Designing an antibody against a FeoA family protein

The target is a FeoA family protein from Ezakiella, possibly a single domain of it. Its site spans a protruding loop, the adjoining strand and a nearby charged helical patch.

Target sequence: MRTIEDLKINETATVKKLHGDTAVKKHIMDMGITKGTDVTLVKVAPLGDPMELRVRGYELSIRAAEAKKIEIE

Starting antibody Fv, heavy and light chains: VH: QVQLQQSGAEVKKPGESLKISCEASGYTFTDHFIGWVRQMPGKGLEWMGIIDPEYNDPRYSPPFQGQVTITADRSITTAYLEWSSLKASDTAMYYCARVVYTEDEFAYDPWGQGTLVTVSS VL: DIQMTQSPDSLAVSLGERATINCESSQTLLYSADNKNVLAWYQQKPGQPPKLLISWASNRASGVPDRFSGSGSGTSFTLTISSLQAEDVAVYYCQQLLGKPLTFGQGTRLEIK

Predicted structure:
Amino acid sequence: MRTIEDLKINETATVKKLHGDTAVKKHIMDMGITKGTDVTLVKVAPLGDPMELRVRGYELSIRAAEAKKIEIE
Amino acid sequence: QVQLQQSGAEVKKPGESLKISCEASGYTFTDHFIGWVRQMPGKGLEWMGIIDPEYNDPRYSPPFQGQVTITADRSITTAYLEWSSLKASDTAMYYCARVVYTEDEFAYDPWGQGTLVTVSS
Amino acid sequence: DIQMTQSPDSLAVSLGERATINCESSQTLLYSADNKNVLAWYQQKPGQPPKLLISWASNRASGVPDRFSGSGSGTSFTLTISSLQAEDVAVYYCQQLLGKPLTFGQGTRLEIK
């Protein structure tokens, strides 16, 4: 299973499925990340966490633990 | 006064299980990763892994992957290091340490006092 | 994996003299987004846990005496003690925190000559 955690810098992928419990999924969706969303990895902080994504034309930070719950095509 | 209080020294036999603890206080537990570091007698510091306590999400150094389990219980602000079957080569001092990542500081600060684990056949 | 090599393995320095400990990484520790090197120095006295001295290669931690300083960039870093005191007898470690595994140098033992 490929997830956002597996993206390379400047790679874009489409979200296939959200994993995790209801609270984790809601948090991810509140950030604007849902099935069919295109996500680009912009940069990664030291330790690999957080990761900065470009989503719907804006940038946001996501934790590595959250990124691994976001399956991509 | 940020503190990491580790559980007491352990004397074990090969094949026994062990879970040692690192209780955090003085800060918001889920805001910082906790790392585990091994120091074998007379040797240097070896990075074992870290955990994101917010998500109970560990990452391991390759030599320790599958050899130990790192967990956290945010309800009691405690991280754990666990062996299912100890070996004599696990005899060492084990430290937990908090990862600080700010504009002014990026390091382990503070460290726990250490837990000595002695495994003898 | 990023390898960390310290030199020397041990040194003896007279009280009040300058001590210099080097740390070399197998790849750059520069985090380009912030233009900062992700390198820390720790002091470990006998029977004690390590204590943070320097982070971000050159930022002295709170409560650390001014005689301790860190310098360097990229792959080469130095810890300097400008005027050695008796209480500085310890083993010193560098650590990179740029990428997992967060490797330590092998340590440098500092003694009074």
């Amino acid at each position: 299973m490929r997830t956002i955690e597996d993206l390379k810098i400047n790679e874009t992928a489409t979200v296939k499925k959200l994993h995790g419990d209801t609270a984790v999924k809601k948090h991810i969706m509140d950030m604007g990340i849902t099935k069919g969303t295109d996500v680009t990895l912009v940069k990664v902080a030291p330790l690999g966490d957080p990761m900065e994504l470009r989503v719907r034309g804006y940038e946001l930070s996501i934790r590595a633990a959250e990124a691994k719950k976001i399956e991509i095509e | 006064q940020v503190q990491l209080q580790q559980s007491g020294a352990e004397v074990k036999k090969p094949g026994e299980s062990l879970k040692i603890s690192c209780e955090a206080s003085g800060y918001t537990f889920t805001d910082h990763f906790i790392g585990w570091v091994r120091q074998m007698p007379g040797k240097g510091l070896e990075w074992m892994g870290i955990i994101d306590p917010e998500y109970n999400d560990p990452r391991y150094s390759p030599p320790f992957q599958g050899q130990v389990t790192i967990t956290a219980d945010r309800s009691i602000t405690t991280a754990y290091l666990e062996w299912s079957s100890l070996k004599a080569s696990d005899t060492a001092m084990y430290y937990c340490a908090r990862v600080v990542y700010t504009e002014d500081e990026f390091a382990y600060d503070p460290w726990g006092q250490g837990t000595l684990v002695t495994v003898s056949s | 994996d990023i390898q960390m090599t310290q030199s020397p393995d041990s040194l003896a320095v007279s009280l009040g003299e300058r001590a210099t400990i080097n740390c070399e990484s197998s790849q750059t520790l520069l985090y380009s987004a912030d233009n900062k090197n992700v390198l820390a120095w720790y002091q470990q006295k006998p029977g004690q846990p390590p204590k943070l001295l320097i982070s971000w290669a050159s930022n002295r931690a709170s409560g650390v005496p001014d005689r301790f300083s860190g310098s360097g960039s990229g792959t080469s870093f130095t810890l300097t003690i400008s005027s050695l005191q008796a209480e500085d007898v310890a083993v010193y470690y560098c650590q990179q925190l740029l990428g997992k595994p967060l490797t330590f140098g092998q340590g440098t033992r500092l003694e009074i000559k």

All structures and binding outcomes here are computer predictions, not laboratory measurements. Numbering runs sequentially along each chain. Antibody residues are labelled heavy or light, and all others belong to the target. Each round mutates the current lead, initially the starting antibody, and is compared with it.

1. Is heavy D52Q + heavy Y101V predicted to be better, worse or a tie? Result: Worse. In the current lead, heavy Asp52 in CDR-H2 forms a salt bridge with Arg63 despite lying near the negative Asp49, and heavy Tyr101 in CDR-H3 rests against Pro46. The variant has no reliable pose. Losing either the charge or the ring could be responsible.

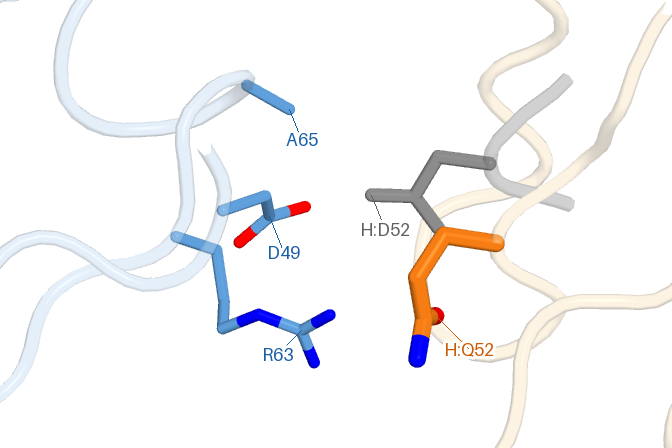
Heavy D52Q near Asp49, Arg63 and Ala65, with the old side chain gray, the new one orange and target residues blue. These views use one predicted model apiece and draw its polar contacts as dashes; some don't hold up in repeat predictions, and the text doesn't count them.

2. Does heavy R59W + light K100Y gain or lose affinity? Result: It loses predicted affinity. Heavy Arg59 pairs with Glu5, close to the positive Lys68, while light Lys100 in CDR-L3 hydrogen-bonds to the Leu47 backbone. Bulky rings may suit these polar spots poorly, but the variant's placement is uncertain and the mutations cannot be judged separately.

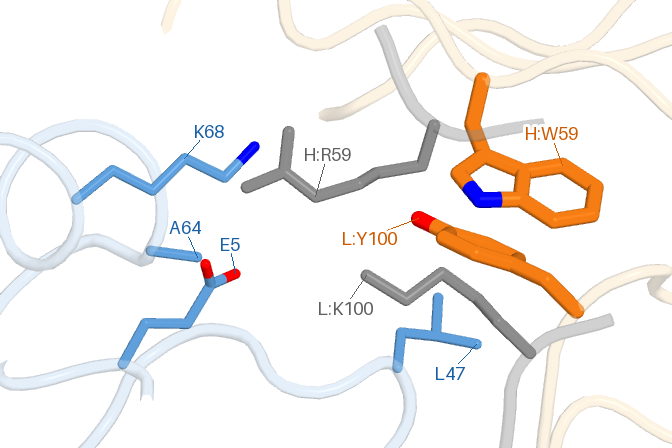
Heavy R59W + light K100Y with Glu5, Leu47, Ala64 and Lys68.

3. What does heavy Y55R do to target engagement? Result: Probably weaker engagement, by prediction. Heavy Tyr55 lies against Arg63, Ala65 and Glu66 and hydrogen-bonds to Glu66. Arginine might pair with Glu66, but it lacks the broad ring and brings positive charge toward Arg63. No dependable pose emerges to test this reading.

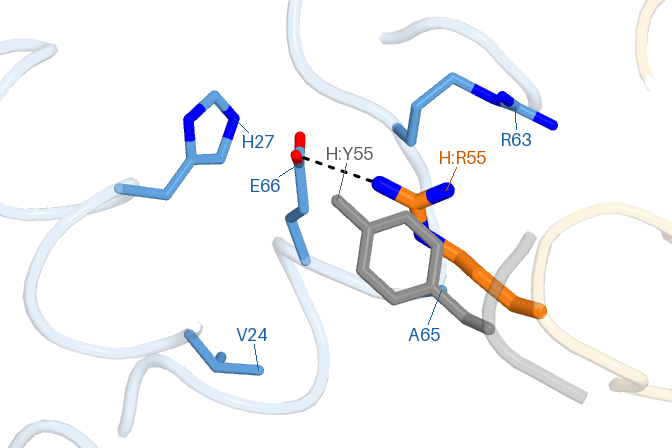
Heavy Y55R with Val24, His27, Arg63, Ala65 and Glu66.

4. Would you expect heavy D52N + heavy F106S to help? Result: No, it is expected to hinder engagement. Asparagine keeps the shape of heavy Asp52 without the charge that pairs with Arg63. Serine removes the CDR-H3 ring that covers Pro46 and Leu47. Either loss could matter, and the variant cannot be placed with confidence.

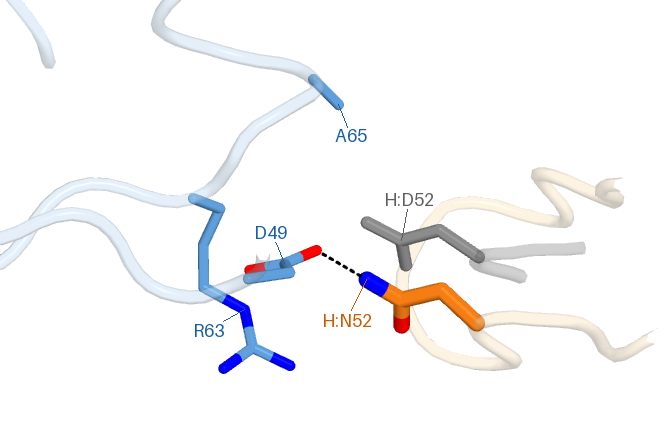
Heavy D52N with Asp49, Arg63 and Ala65.

5. Might heavy D52Y make a weaker binder? Result: Yes, a weaker binder in the prediction. The salt bridge from heavy Asp52 to Arg63 is no longer possible, and the pose is again uncertain. Glutamine, asparagine and tyrosine all lack the charge, suggesting that this bridge outweighs any repulsion from Asp49, though only tyrosine is tested alone.

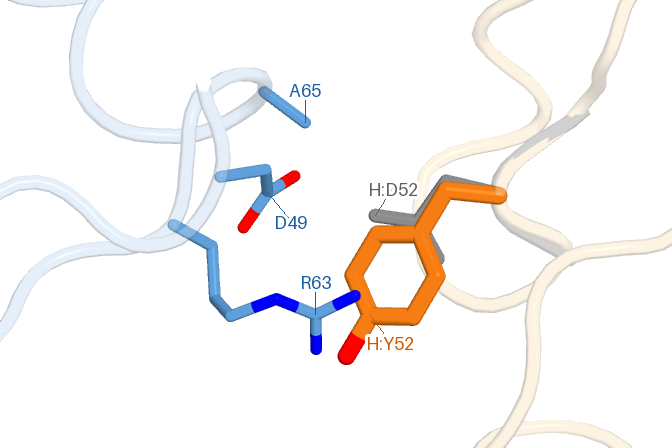
Heavy D52Y, overlaid on the earlier design's pose, with Asp49, Arg63 and Ala65.

6. Does heavy F33Y leave binding unchanged? Result: Yes, predicted binding is about the same. Heavy Phe33 in CDR-H1 touches Leu47 and Asp49. Tyrosine stays against Asp49 and hydrogen-bonds to it but gives up Leu47, while light Ala33 comes against Lys43. The gains and loss seem to cancel, and the current lead keeps phenylalanine.

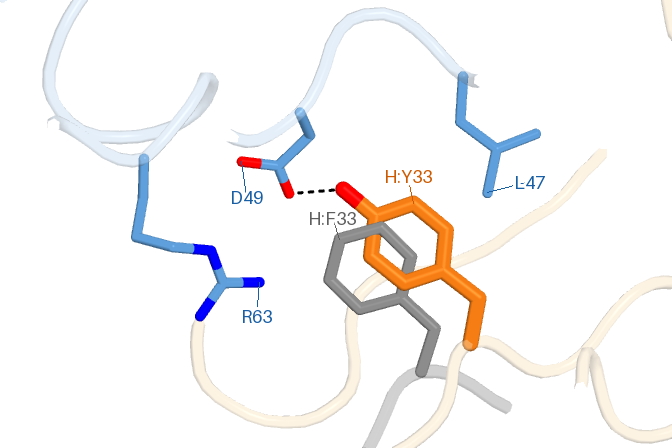
Heavy F33Y with Leu47, Asp49 and Arg63.

7. How does heavy F106Y + light Y31K rate: better, worse or a tie? Result: Far worse in the prediction. Heavy Phe106 covers Pro46 and Leu47, and light Tyr31 in CDR-L1 covers Ala45 and Pro46. Adding a hydroxyl and a charge beside this nonpolar stretch may be costly, but there is no trustworthy pose and neither mutation is isolated.

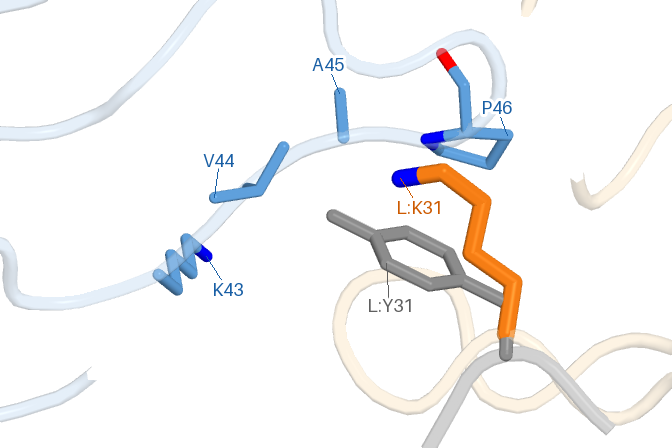
Light Y31K, overlaid on the earlier design's pose, with Lys43, Val44, Ala45 and Pro46.

8. Is affinity gained or lost with heavy D57Y + heavy Y101Q + light A33Y? Result: It gains predicted affinity and becomes the current lead. Heavy Asp57 touches Ala65 and pairs with Lys68; tyrosine instead spreads over Ala64, Ala65 and Lys68 and hydrogen-bonds to Glu5. Light Tyr33 settles against Lys43, which alanine only grazes. Heavy Gln101 gives up the packing on Pro46 and merely brushes the loop.

Elsewhere, heavy Arg59 leaves Glu5 and the repulsive Lys68 to pair with Asp49. Arg63 gains packing from heavy Glu54 and a backbone hydrogen bond with heavy Thr30. Broader coverage and better charge pairing plausibly help, but no single mutation can take the credit.

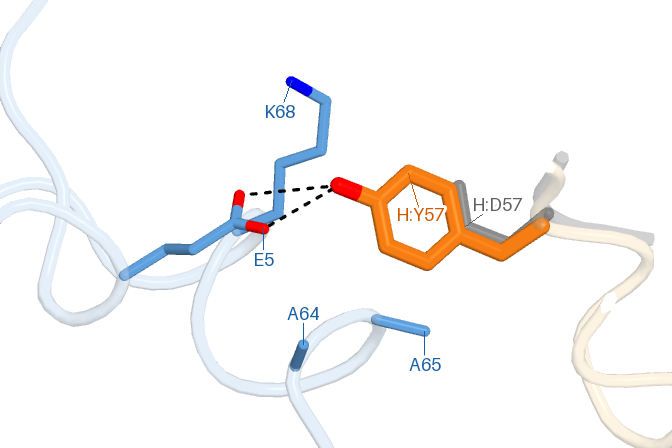
Heavy D57Y with Glu5, Ala64, Ala65 and Lys68.

9. What follows for engagement from heavy E54L? Result: Probably stronger engagement, by prediction, so it joins the current lead. Heavy Glu54 both packs against Arg63 and forms a salt bridge with it; leucine keeps only the packing. With heavy Asp52 already available as a charge partner, a nonpolar cover for the arginine may be worth more than another acid.

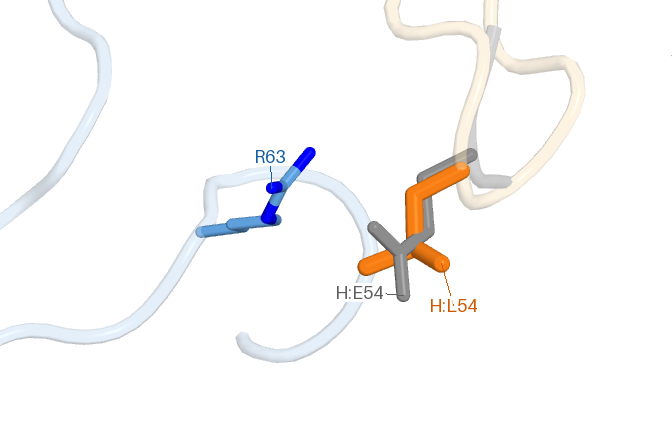
Heavy E54L with Arg63.

10. Should heavy F106L help the antibody engage? Result: Yes, it is predicted to help and is carried forward. Phenylalanine touches Pro46 and Leu47, whereas leucine touches only Pro46. Heavy Phe33 also loses Leu47, but light Leu97 gains a backbone-to-backbone hydrogen bond with it. A smaller side chain that remains nonpolar, unlike the serine tried earlier, may let the loop seat better.

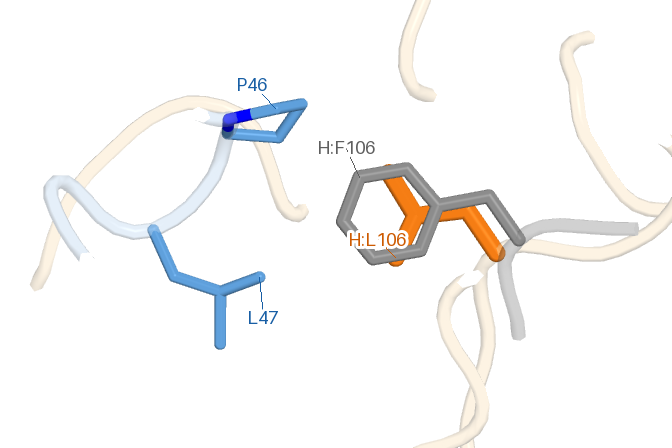
Heavy F106L with Pro46 and Leu47.

11. Could heavy F33I weaken the binder? Result: Yes, the modelled binding is weaker, so phenylalanine stays. Both side chains lie against Asp49, and heavy Val99 even gains contact with Leu47, so the contacts do not explain the loss. Since tyrosine ties here, a flat ring may fit better than a branched chain.

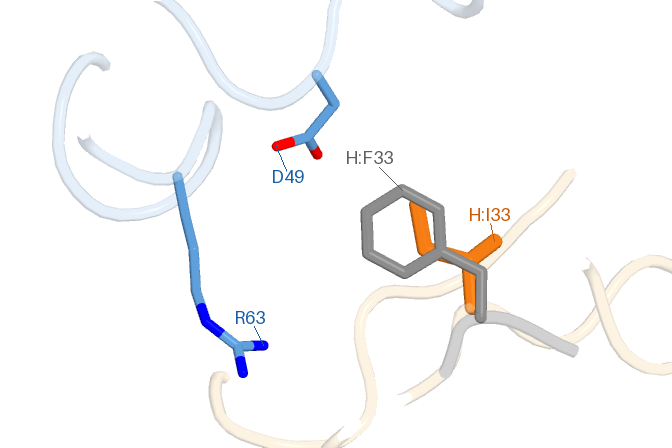
Heavy F33I with Asp49 and Arg63.

12. Is binding unchanged by light Y31F? Result: No, predicted binding falls sharply. In the current lead, light Tyr31 lies along Val44, Ala45 and Pro46 and hydrogen-bonds to the Val44 backbone. Phenylalanine preserves the packing but cannot make that bond. The hydroxyl therefore appears to be an important anchor, consistent with the poor showing of the variant carrying lysine here.

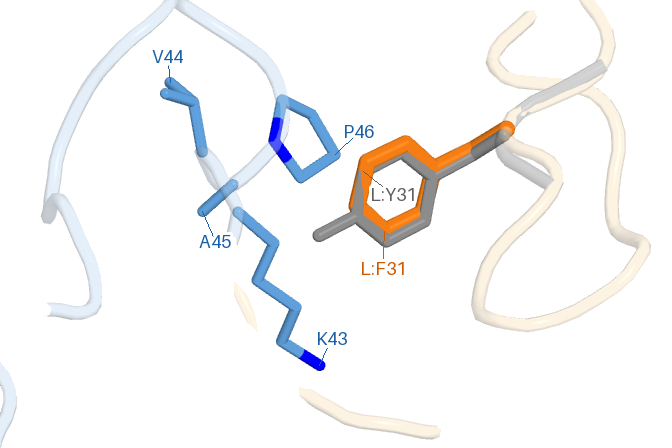
Light Y31F with Lys43, Val44, Ala45 and Pro46.

13. Better, worse or a tie for heavy I50F + heavy Y55W + heavy R59Q? Result: Predicted to be worse. Heavy position 50 only skims Leu47 with either side chain. Heavy Trp55 keeps tyrosine's contacts with Ala65 and Glu66, trading Arg63 for Ala23, Val24 and His27. Heavy Gln59 loses the salt bridge to Asp49.

Heavy Gln101 gains a hydrogen bond to the Asp49 backbone, but those from heavy Tyr57 to Glu5 and from light Leu98 and Lys100 to Leu47 disappear. These polar losses may outweigh tryptophan's reach, though the blame cannot be divided.

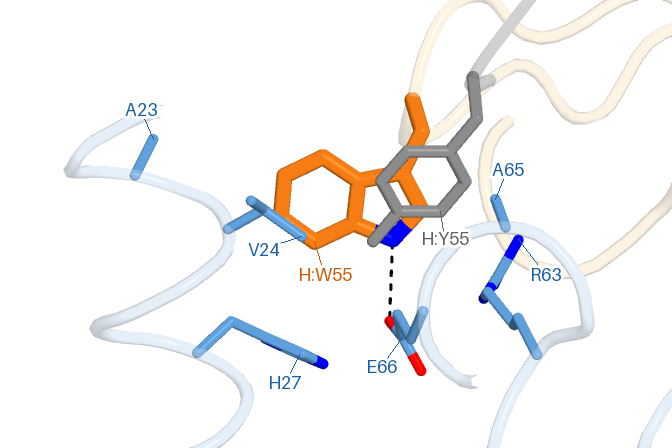
Heavy Y55W with Ala23, Val24, His27, Arg63, Ala65 and Glu66.

14. Does affinity rise or fall with heavy Y108F + light S32K? Result: Predicted affinity rises, making this the current lead. Neither position, in CDR-H3 and CDR-L1 respectively, touches the target consistently before or after. Heavy Gln101 gains a hydrogen bond to the Asp49 backbone, while light Leu97 and Leu98 lose their backbone bonds with Leu47. The contacts offer no clear explanation, and the effect may be indirect.

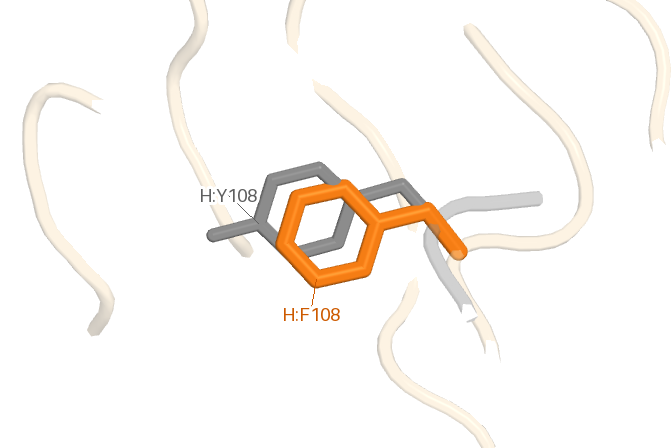
Heavy Y108F, with no target residue close enough to draw.

15. What is the consequence of heavy Q101K + light L98M? Result: Probably no change in predicted engagement, so neither is kept. Like glutamine, heavy Lys101 touches Leu47 and bonds to the Asp49 backbone, and it adds a bond to the Pro46 backbone. Light Met98 forms a backbone hydrogen bond with Leu47, which leucine barely reaches. Heavy Val99 and Leu106 gain packing on Leu47, and heavy Tyr57 on Glu5. However, Arg63 loses its bond with heavy Thr30 and its packing with heavy Asp52, perhaps offsetting these gains.

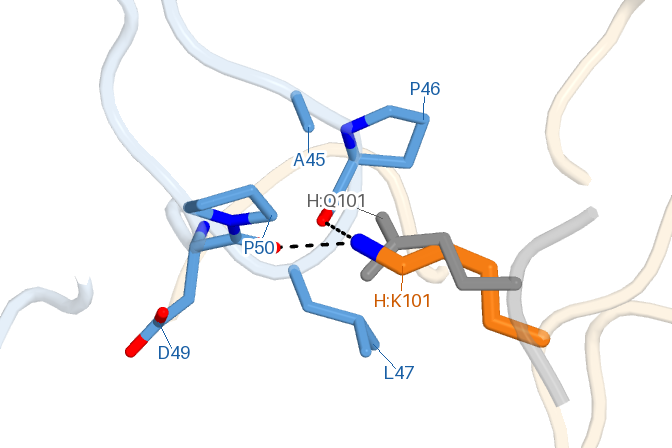
Heavy Q101K with Ala45, Pro46, Leu47, Asp49 and Pro50.

The best design overall comes from round 14 and carries heavy E54L + D57Y + Y101Q + F106L + Y108F and light S32K + A33Y. It is predicted to bind far better than the start, with a confidently modelled interface.

Final sequence: VH: QVQLQQSGAEVKKPGESLKISCEASGYTFTDHFIGWVRQMPGKGLEWMGIIDPLYNYPRYSPPFQGQVTITADRSITTAYLEWSSLKASDTAMYYCARVVQTEDELAFDPWGQGTLVTVSS VL: DIQMTQSPDSLAVSLGERATINCESSQTLLYKYDNKNVLAWYQQKPGQPPKLLISWASNRASGVPDRFSGSGSGTSFTLTISSLQAEDVAVYYCQQLLGKPLTFGQGTRLEIK

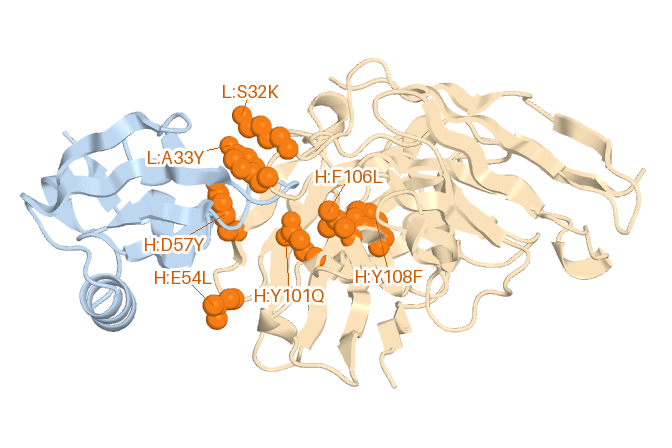
The whole final complex, target pale blue and antibody pale orange, with side chains that differ from the start as orange spheres.

What does this target want from a binder? Along the strand and loop, the predictions favor tyrosine at light 31, bonding to the Val44 backbone, and a compact nonpolar leucine at heavy 106 against Pro46. They favor a ring at heavy 33 beside Asp49. Around Arg63, they favor aspartate at heavy 52, leucine at heavy 54 and tyrosine at heavy 55.

Support is less direct for residues changed only in combination: heavy Tyr57 across the helical patch, light Tyr33 on Lys43, heavy Arg59 paired with Asp49, and the backbone hydrogen-bond donors heavy Gln101 and light Lys100. The predictions argue against removing the light 31 hydroxyl, replacing the heavy 52 acid, or placing arginine at heavy 55 or isoleucine at heavy 33. They also suggest that extra contacts alone are no guarantee of a better design.